Side-chain changes in a minibinder for a YolD-like protein

The target is a bacterial protein of the YolD-like family. All structures and binding effects described here are inferred by computation, and none has been measured.

Target sequence: MSDAIKGVRAKIRWKPTSAMHHLQKRKSRGHLPPDATLEDYEKIILKVLSDKSAQVYRYWYNRVPYVTVIAVVQNKQWLVMFNYDGIMESCFVLERPQQYLAKPGFEWIGFLREVDNEL

Starting design: SIEGMTLEEMYRELRYLARRASRRFRREFRRNLRRARRLLREAEEQGGEAEIHEKLAEVLDEAIDDMLYFMQYTDVNYQ

Backbone model:
């Protein structure tokens, strides 16, 4: 888990064409301004992954595990999700984080400072 | 992962997401399913399965992102 987090923090990696599709959806949903760039979107991802108080969960979908990191950026709760190879899956605003993270498939891991300190 | 799925497995997952979609978001998942049907028809008629596999994987990736986002507005369980 910590290797995947460190990998994404060092370099954000997307599946082919995925970055632009995700950016466009966030703009249309109002999570980002209409003129937001991929750089603006990726700065949010990095701010989440650099917050020592960020919450870390594991999410299971179709028997595949994903790393899920949640933090406040500019007064919004942002979710960042990527696979264990450090390839982005999703990033969006959570309006009701407690209800969302209580859904089936989420496992509490710890705070980012704790996950980063594992050997 | 998506890379390890066959065309049939990816299509089956897209059908599952569309069937489970709440009324509020059903149009988005049905659009993804229509895109998938066109790709599968193209593969059946013309071949080129590797290229079709990549395009179908993109459709499924978008559908999974939609599922992850829309889960916060519905009681529907996609597990």
């Amino acid at each position: 888990m910590s290797d995947a987090i460190k990998g994404v923090r060092a370099k954000i990696r997307w599946k082919p064409t995925s970055a632009m599709h995700h950016l466009q959806k966030r703009k249309s949903r109002g999570h980002l301004p209409p003129d937001a760039t991929l750089e603006d979107y990726e700065k949010i991802i990095l701010k989440v992954l650099s917050d020592k108080s960020a919450q870390v969960y594991r999410y299971w979908y179709n028997r595949v595990p994903y790393v899920t990191v949640i933090a406040v950026v500019q007064n919004k709760q942002w979710l960042v999700m990527f696979n264990y190879d450090g390839i982005m899956e999703s990033c969006f605003v959570l309006e009701r984080p407690q209800q969302y993270l209580a859904k089936p498939g989420f496992e509490w891991i710890g705070f980012l400072r704790e996950v980063d300190n594992e050997l | 992962s998506i890379e390890g799925m066959t065309l049939e497995e990816m299509y089956r997952e897209l059908r599952y997401l569309a069937r489970r979609a709440s009324r509020r978001f059903r149009r988005e998942f049905r659009r993804n399913l229509r895109r998938a049907r066109r790709l599968l028809r193209e593969a059946e008629e013309q071949g080129g399965e590797a290229e079709i596999h990549e395009k179908l994987a993109e459709v499924l990736d978008e559908a999974i992102d939609d599922m992850l986002y829309f889960m916060q507005y519905t009681d529907v369980n996609y597990q």

The 79-residue binder meets the target mainly through its third helix. At one end, D61, D65 and D66 form salt bridges among target K15, K25, R26 and R29. Further along, L68 rests against target Y59, M81 and F92, flanked by I64, M67, Y69 and M71, while Q72 hydrogen-bonds to the backbone of target V93 and E95. The tail reaches target P104, and E13 in the first helix hydrogen-bonds to target Y61.

Each round makes one or more changes to the template, the best design so far, and is compared with it. Residues belong to the binder unless marked as the target's.

1. Y69->E is predicted to be neutral. The tyrosine in the third helix lies against target R29, H31 and F92. Glutamate gives up target H31 but forms salt bridges with target R26 and R29, while D65 loses its own bridge to target R26. The gains and losses may roughly cancel, and the template stays as it is.

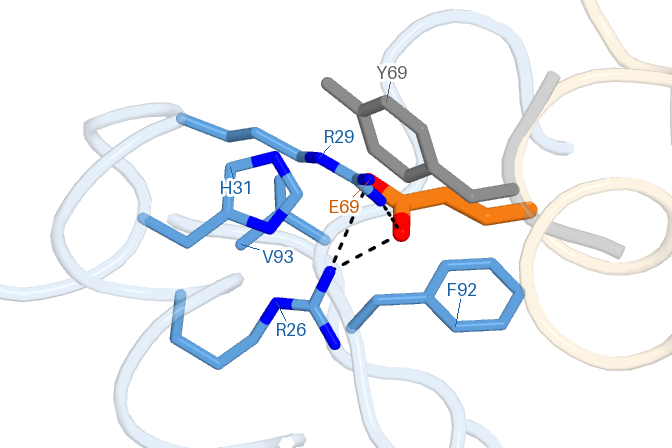
Y69->E beside target R26, R29, H31 and F92, with the old side chain in gray, the new one in orange and the target's residues in blue. The close-ups each come from a single predicted structure, whose polar contacts are dashed; some don't hold up in repeat predictions, and the text doesn't count them.

2. L17->T + E62->Q + Y69->M scores below the template. In the first helix, T17 gains a hydrogen bond to target Y61, which leucine only grazed. In the third, Q62 shifts its hydrogen bonding from target H21 to K25, and M69 keeps the tyrosine's partners. Losing a negative charge near a target lysine could be the cost, but the contacts single out no cause. The changes are dropped.

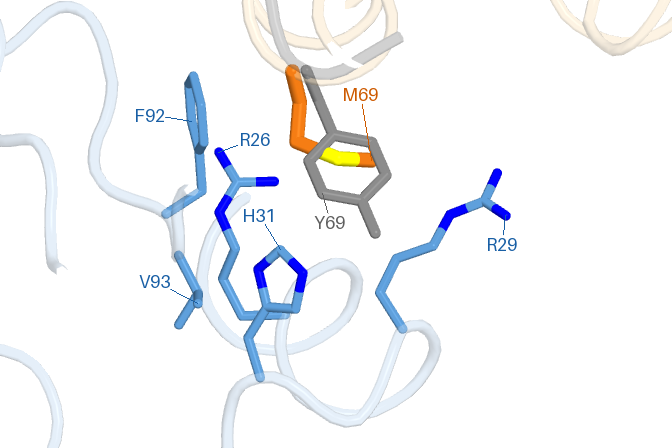
Y69->M with target R26, R29, H31 and F92.

3. D61->N + D65->N + F70->L comes out far behind in the prediction, and the variant cannot be placed reliably on the target. In the template, D61 pairs with target K15 and D65 with target K25 and R26, whereas F70 only brushes target R29. Asparagine has nearly the shape of aspartate but no charge, so the forfeited salt bridges are the likeliest explanation. Nothing is kept.

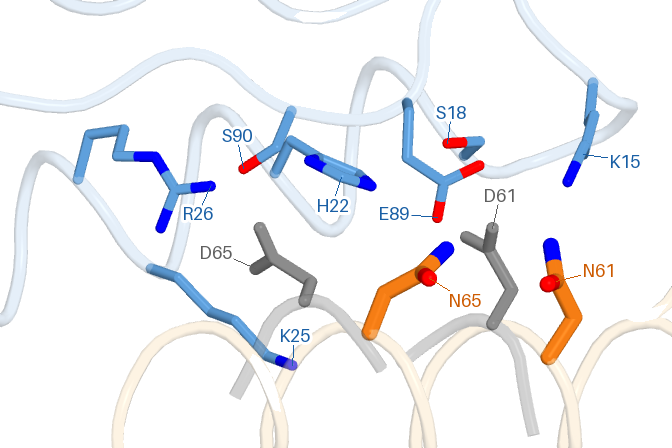
D65->N and D61->N near target K15, K25 and R26, with the variant laid onto the earlier design's pose.

4. L17->A + D65->K + Y69->L is predicted to be strongly deleterious, again with no dependable binding position. Lysine at 65 would put a positive charge where aspartate pairs with target K25 and R26. That repulsion is a plausible cause, although the variant also shortens L17 and removes the ring that lies against target R29, H31 and F92. The template stands.

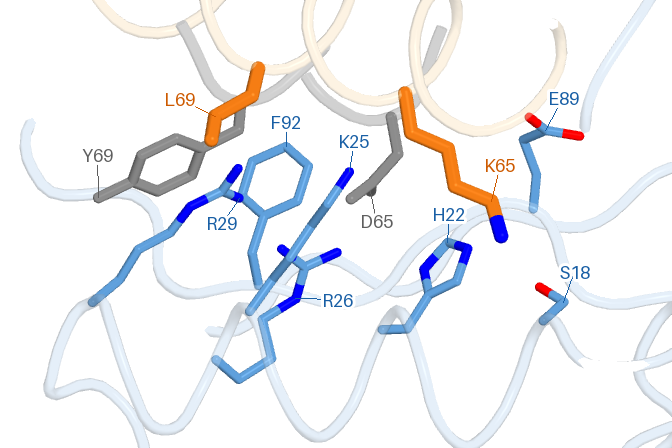
D65->K and Y69->L near target K25, R26, R29 and F92, with the variant laid onto the earlier design's pose.

5. E13->Q + F70->Q + N77->D scores above the template. Q13 keeps the hydrogen bond to target Y61 and adds contact with target N62. Q70 makes no lasting contact, and D77 lies against target P104 as the asparagine did. Elsewhere, I2 settles on target V64, E3 pairs with target K15, and L17 closes on target Y61. Closer seating of the binder's N-terminal region may explain the gain, though no single change can be credited. All three enter the template.

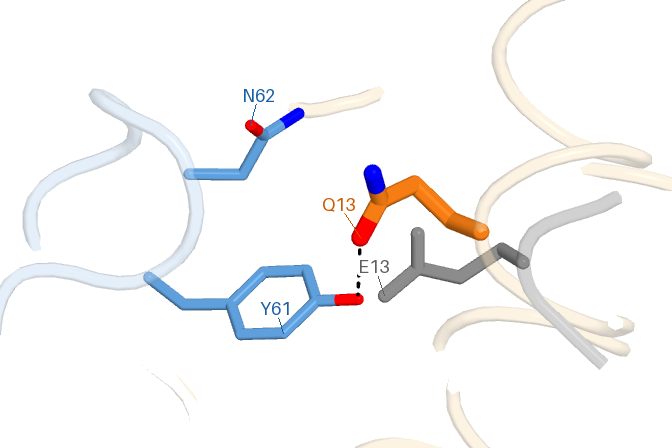
E13->Q with target Y61 and N62.

6. With E3->T + I64->V + D65->Y, predicted binding falls far below the new template's. T3 loses the salt bridge to target K15, and the smaller V64 keeps target Y61 but no longer reaches target E89. Y65 hydrogen-bonds to target R26, yet cannot replace the aspartate's salt bridges to target K25 and R26. The lost charge pairs probably matter, and I2, Q13 and L17 shed contacts too. The variant is set aside.

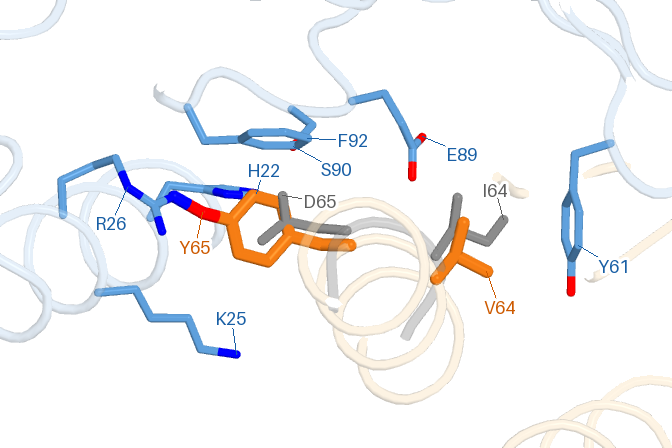
D65->Y and I64->V with target H22, K25, R26, Y61 and E89.

7. E28->H + E62->K + Y73->K scores far below the template, and its position on the target is uncertain. E28, in the second helix, has no stable partner to lose. K62 would bring positive charge close to target H21 and K25, and K73 replaces a tyrosine that hydrogen-bonds to target E95. The charge reversal at 62 is a reasonable suspect, but this round cannot separate the three. None is retained.

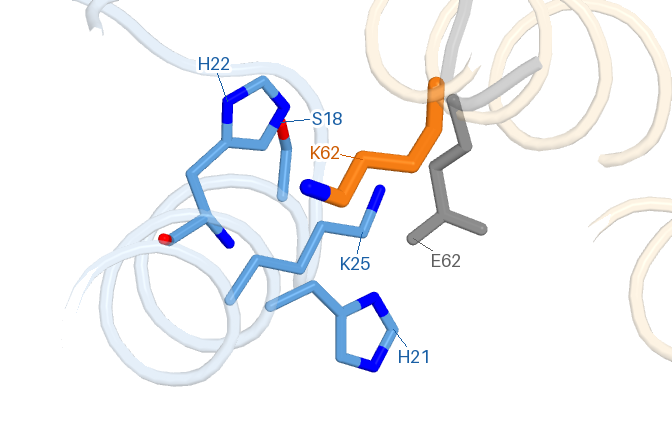
E62->K near target H21 and K25, with the variant laid onto the earlier design's pose.

8. E3->D + L60->I + D61->E comes out behind in the prediction. The shorter D3 no longer pairs with target K15, and I60 loses the leucine's faint contact with target Y61. E61 preserves both the salt bridge to target K15 and the unfavorable closeness to target E89. Although E28 gains a bridge to target K25, contacts made by I2, Q13 and L17 disappear. Conserving charge evidently need not conserve fit, and the template is unchanged.

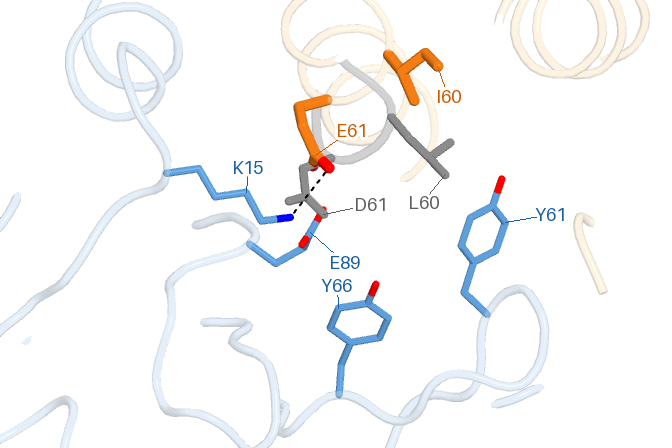
D61->E and L60->I with target K15, Y61 and E89.

9. L68->I on its own is predicted to be strongly deleterious. Leucine sits against target Y59, M81 and F92. Isoleucine keeps the latter two but trades target Y59 for the charged target E89, and I2 and E3 lose their partners. The side chains are equal in size, but isoleucine branches nearer the backbone, which probably suits this hydrophobic site less well. Leucine stays.

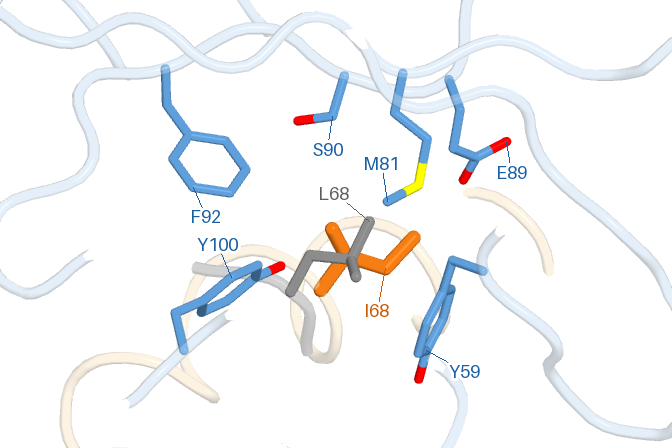
L68->I with target Y59, M81, E89 and F92.

10. Q13->M + E62->S + D65->N falls far behind in the prediction and yields no trustworthy arrangement of the complex. Methionine cannot make the glutamine's hydrogen bond to target Y61, and the other changes remove negative charges facing target K25. As in rounds 3, 4 and 6, the loss of D65 accompanies a large predicted drop, though always alongside other changes. The set is discarded.

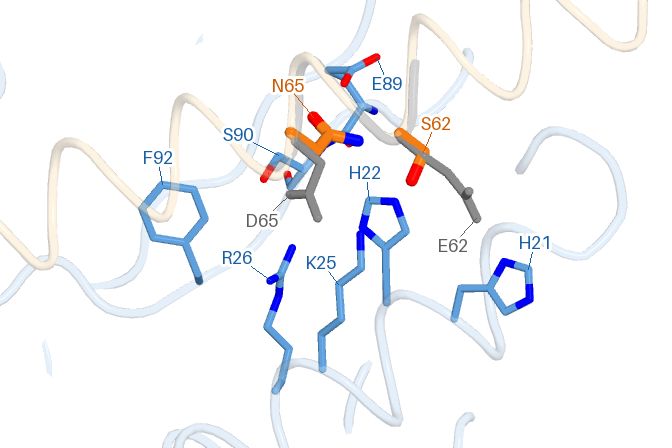
D65->N and E62->S near target H21, K25 and R26, with the variant laid onto the earlier design's pose.

11. I2->F + M5->L + M71->Y scores well below the template, a large drop. In the third helix, Y71 retains the methionine's contacts with target Y59, Y100 and K103, adds target F106, and hydrogen-bonds to the backbone of target P104. In the N-terminal loop, however, F2 leaves target V64, L5 has no lasting partner, and E3 parts from target K15. Those losses may outweigh any benefit of the tyrosine. No change is carried forward.

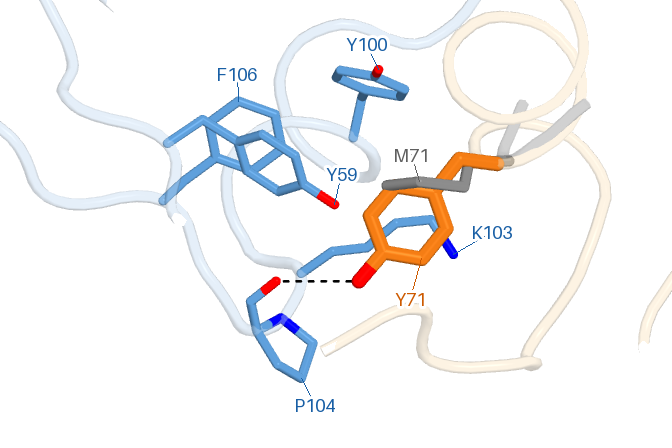
M71->Y with target Y59, Y100, K103, P104 and F106.

12. For E28->F + D61->S + M67->E, the predicted effect is strongly deleterious. F28 merely skims target R29, and S61 gives up the salt bridge to target K15, as does the unchanged E3. E67 loses target Y59 and sets a carboxylate against the ring of target Y61, where methionine offered a nonpolar surface. Either the lost charge pairing or this mismatch could be responsible. The template remains.

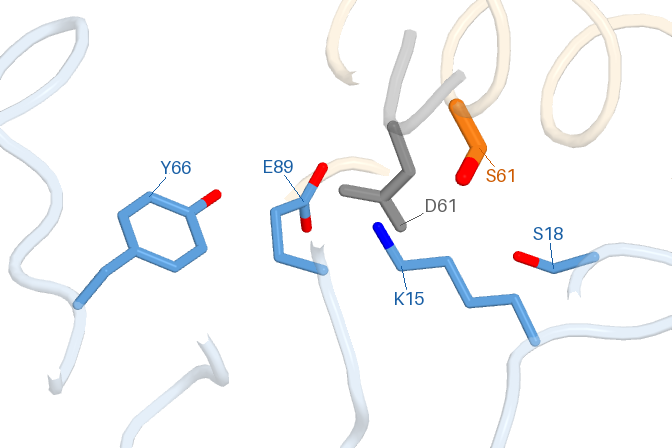
D61->S with target K15, S18 and E89.

13. E62->K alone comes out far behind in the prediction, leaving the binder without a well-defined placement. This change is therefore enough to produce a drop like that of round 7. The glutamate makes only light contact with target H21 and K25, but electrostatic forces act at a distance, and lysine is probably repelled by this basic face. E62 is kept.

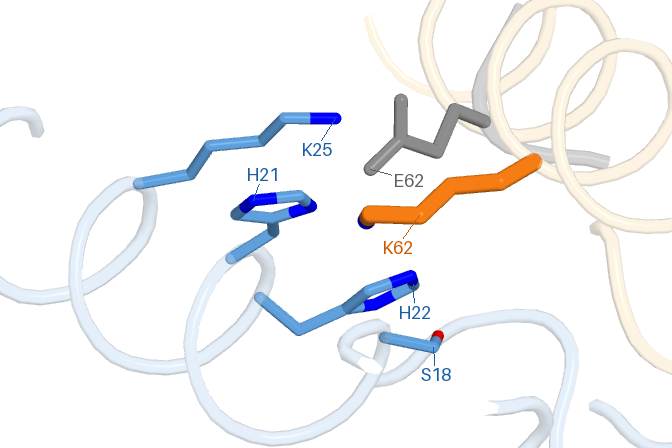
E62->K beside target H21, H22 and K25, with the variant laid onto the earlier design's pose.

14. Y73->F is predicted to be beneficial. The tyrosine, at the end of the third helix, touches and hydrogen-bonds to target E95, whereas phenylalanine has no persistent target contact. The contacts do not explain the gain, though they suggest that this hydrogen bond is dispensable. F73 joins the template.

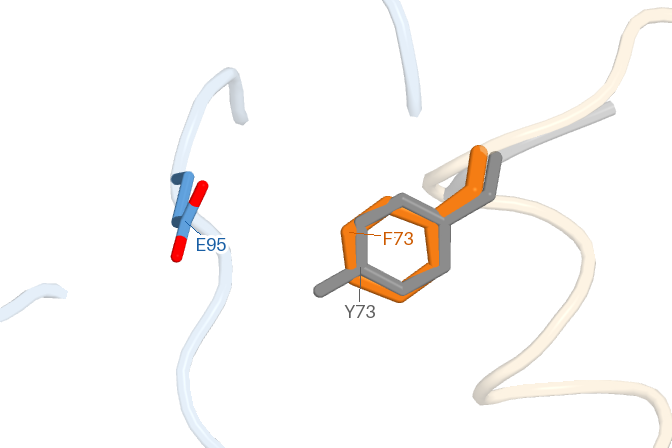
Y73->F with target E95.

15. I2->V + L68->K + Y78->D scores far below the updated template. V2 loses target V64, and position 78 in the tail has no stable partner before or after. K68 forms a salt bridge with target E89 but leaves target F92 and brings a charge among target Y59, Y61 and M81. Together with round 9, this suggests that the site favors the leucine's nonpolar fit. The changes are not adopted.

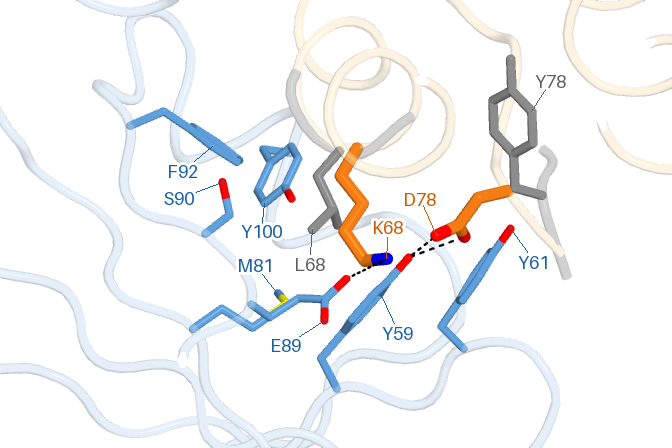
L68->K and Y78->D with target Y59, M81, E89 and F92.

16. The single change M5->N is predicted to be strongly deleterious. In the current template, this loop methionine lies against target N62. Asparagine loses that contact, I2 comes away from target V64, and new hydrogen bonds from E58 and D61 do not make up the difference. The long nonpolar side chain may help hold the N-terminal loop in place, and it is retained.

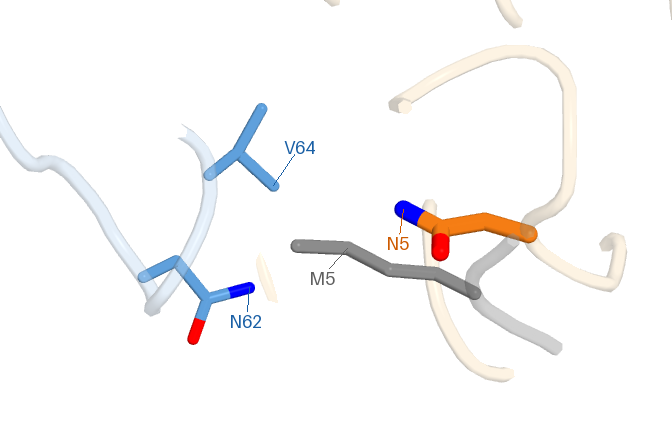
M5->N with target N62 and V64.

17. S1->N comes out behind in the prediction. The terminal serine lightly touches target V64, N83 and D85, of which asparagine keeps only the first. At the far end of the chain, Q79 loses its hydrogen bond to the backbone of target W60. These small differences offer no clear explanation. Serine remains.

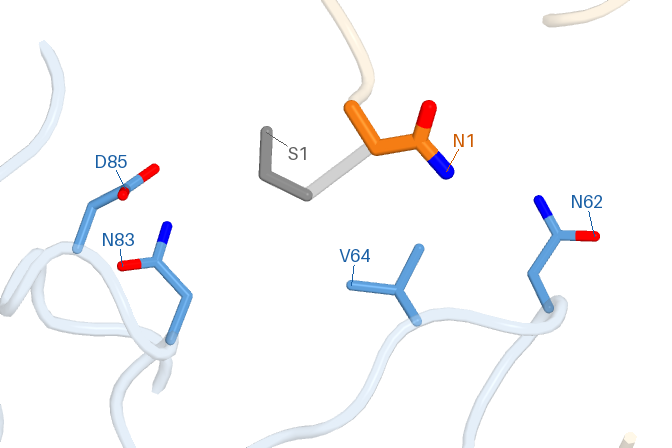
S1->N with target V64, N83 and D85.

18. S1->N + F29->Y + E54->R scores far below the template. N1 now has no lasting target contact, and neither do positions 29 and 54, in the second and third helices, before or after. Yet I2, E3 and Q13 lose contacts with target V64, K15 and N62. The larger drop than in round 17 suggests an indirect cost from the added changes, perhaps through the binder's fold or net charge. The template is kept.

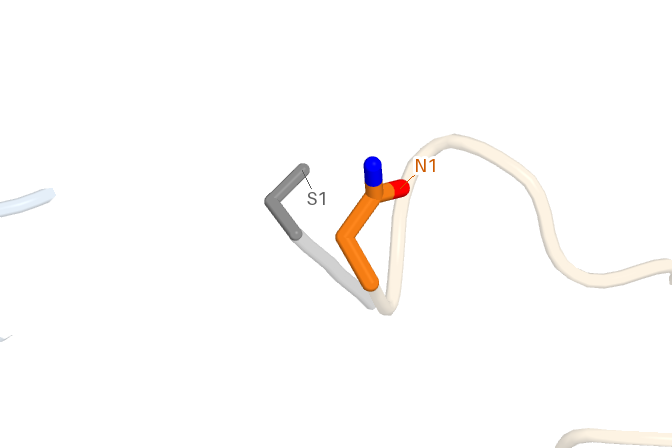
S1->N with the old binder laid onto the new pose, where no target residue is close enough to be drawn.

The best design overall is the template from round 14, carrying E13->Q + F70->Q + Y73->F + N77->D. It scores far above the starting design, and its interface is predicted with confidence.

Final design: SIEGMTLEEMYRQLRYLARRASRRFRREFRRNLRRARRLLREAEEQGGEAEIHEKLAEVLDEAIDDMLYQMQFTDVDYQ

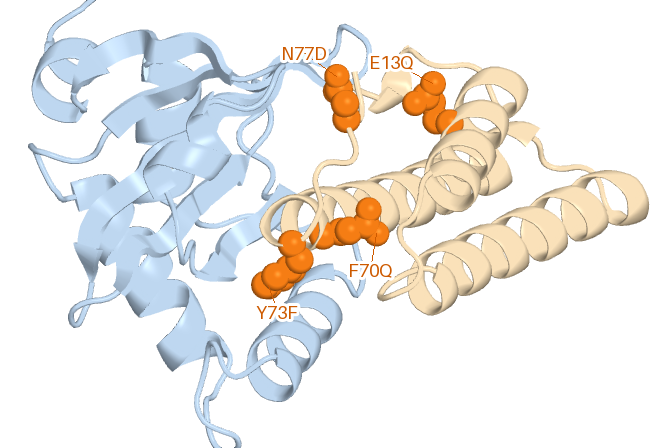
The whole final complex, with the target in pale blue, the binder in pale orange and the side chains that differ from the start as orange spheres.

For this target, the predictions favor a helix with an acidic stretch followed by a closely fitted nonpolar one. D61, E62, D65 and D66 complement target K15, K25, R26 and R29. Lysine at 62 is disfavored on its own, and every variant that removes the charge at 61 or 65 falls far behind, although each carries other changes. Position 68 favors leucine against target Y59, M81 and F92, with even isoleucine a poor substitute. I64, M67 and M71 extend the nonpolar surface toward target Y61 and Y100, and Q72 and the tail supply hydrogen bonds to the target's backbone. Position 69 accepts either tyrosine or glutamate, and 73 favors phenylalanine over tyrosine.

The predictions also favor a well-seated N-terminal region, with serine at 1, I2 on target V64, E3 paired with target K15, M5 and Q13 against target N62, and L17 on target Y61. They argue against positive charge opposite the target's basic face, charged side chains in the nonpolar patch, a short polar residue at 5, and added contacts that come at the expense of those made by the N-terminal loop.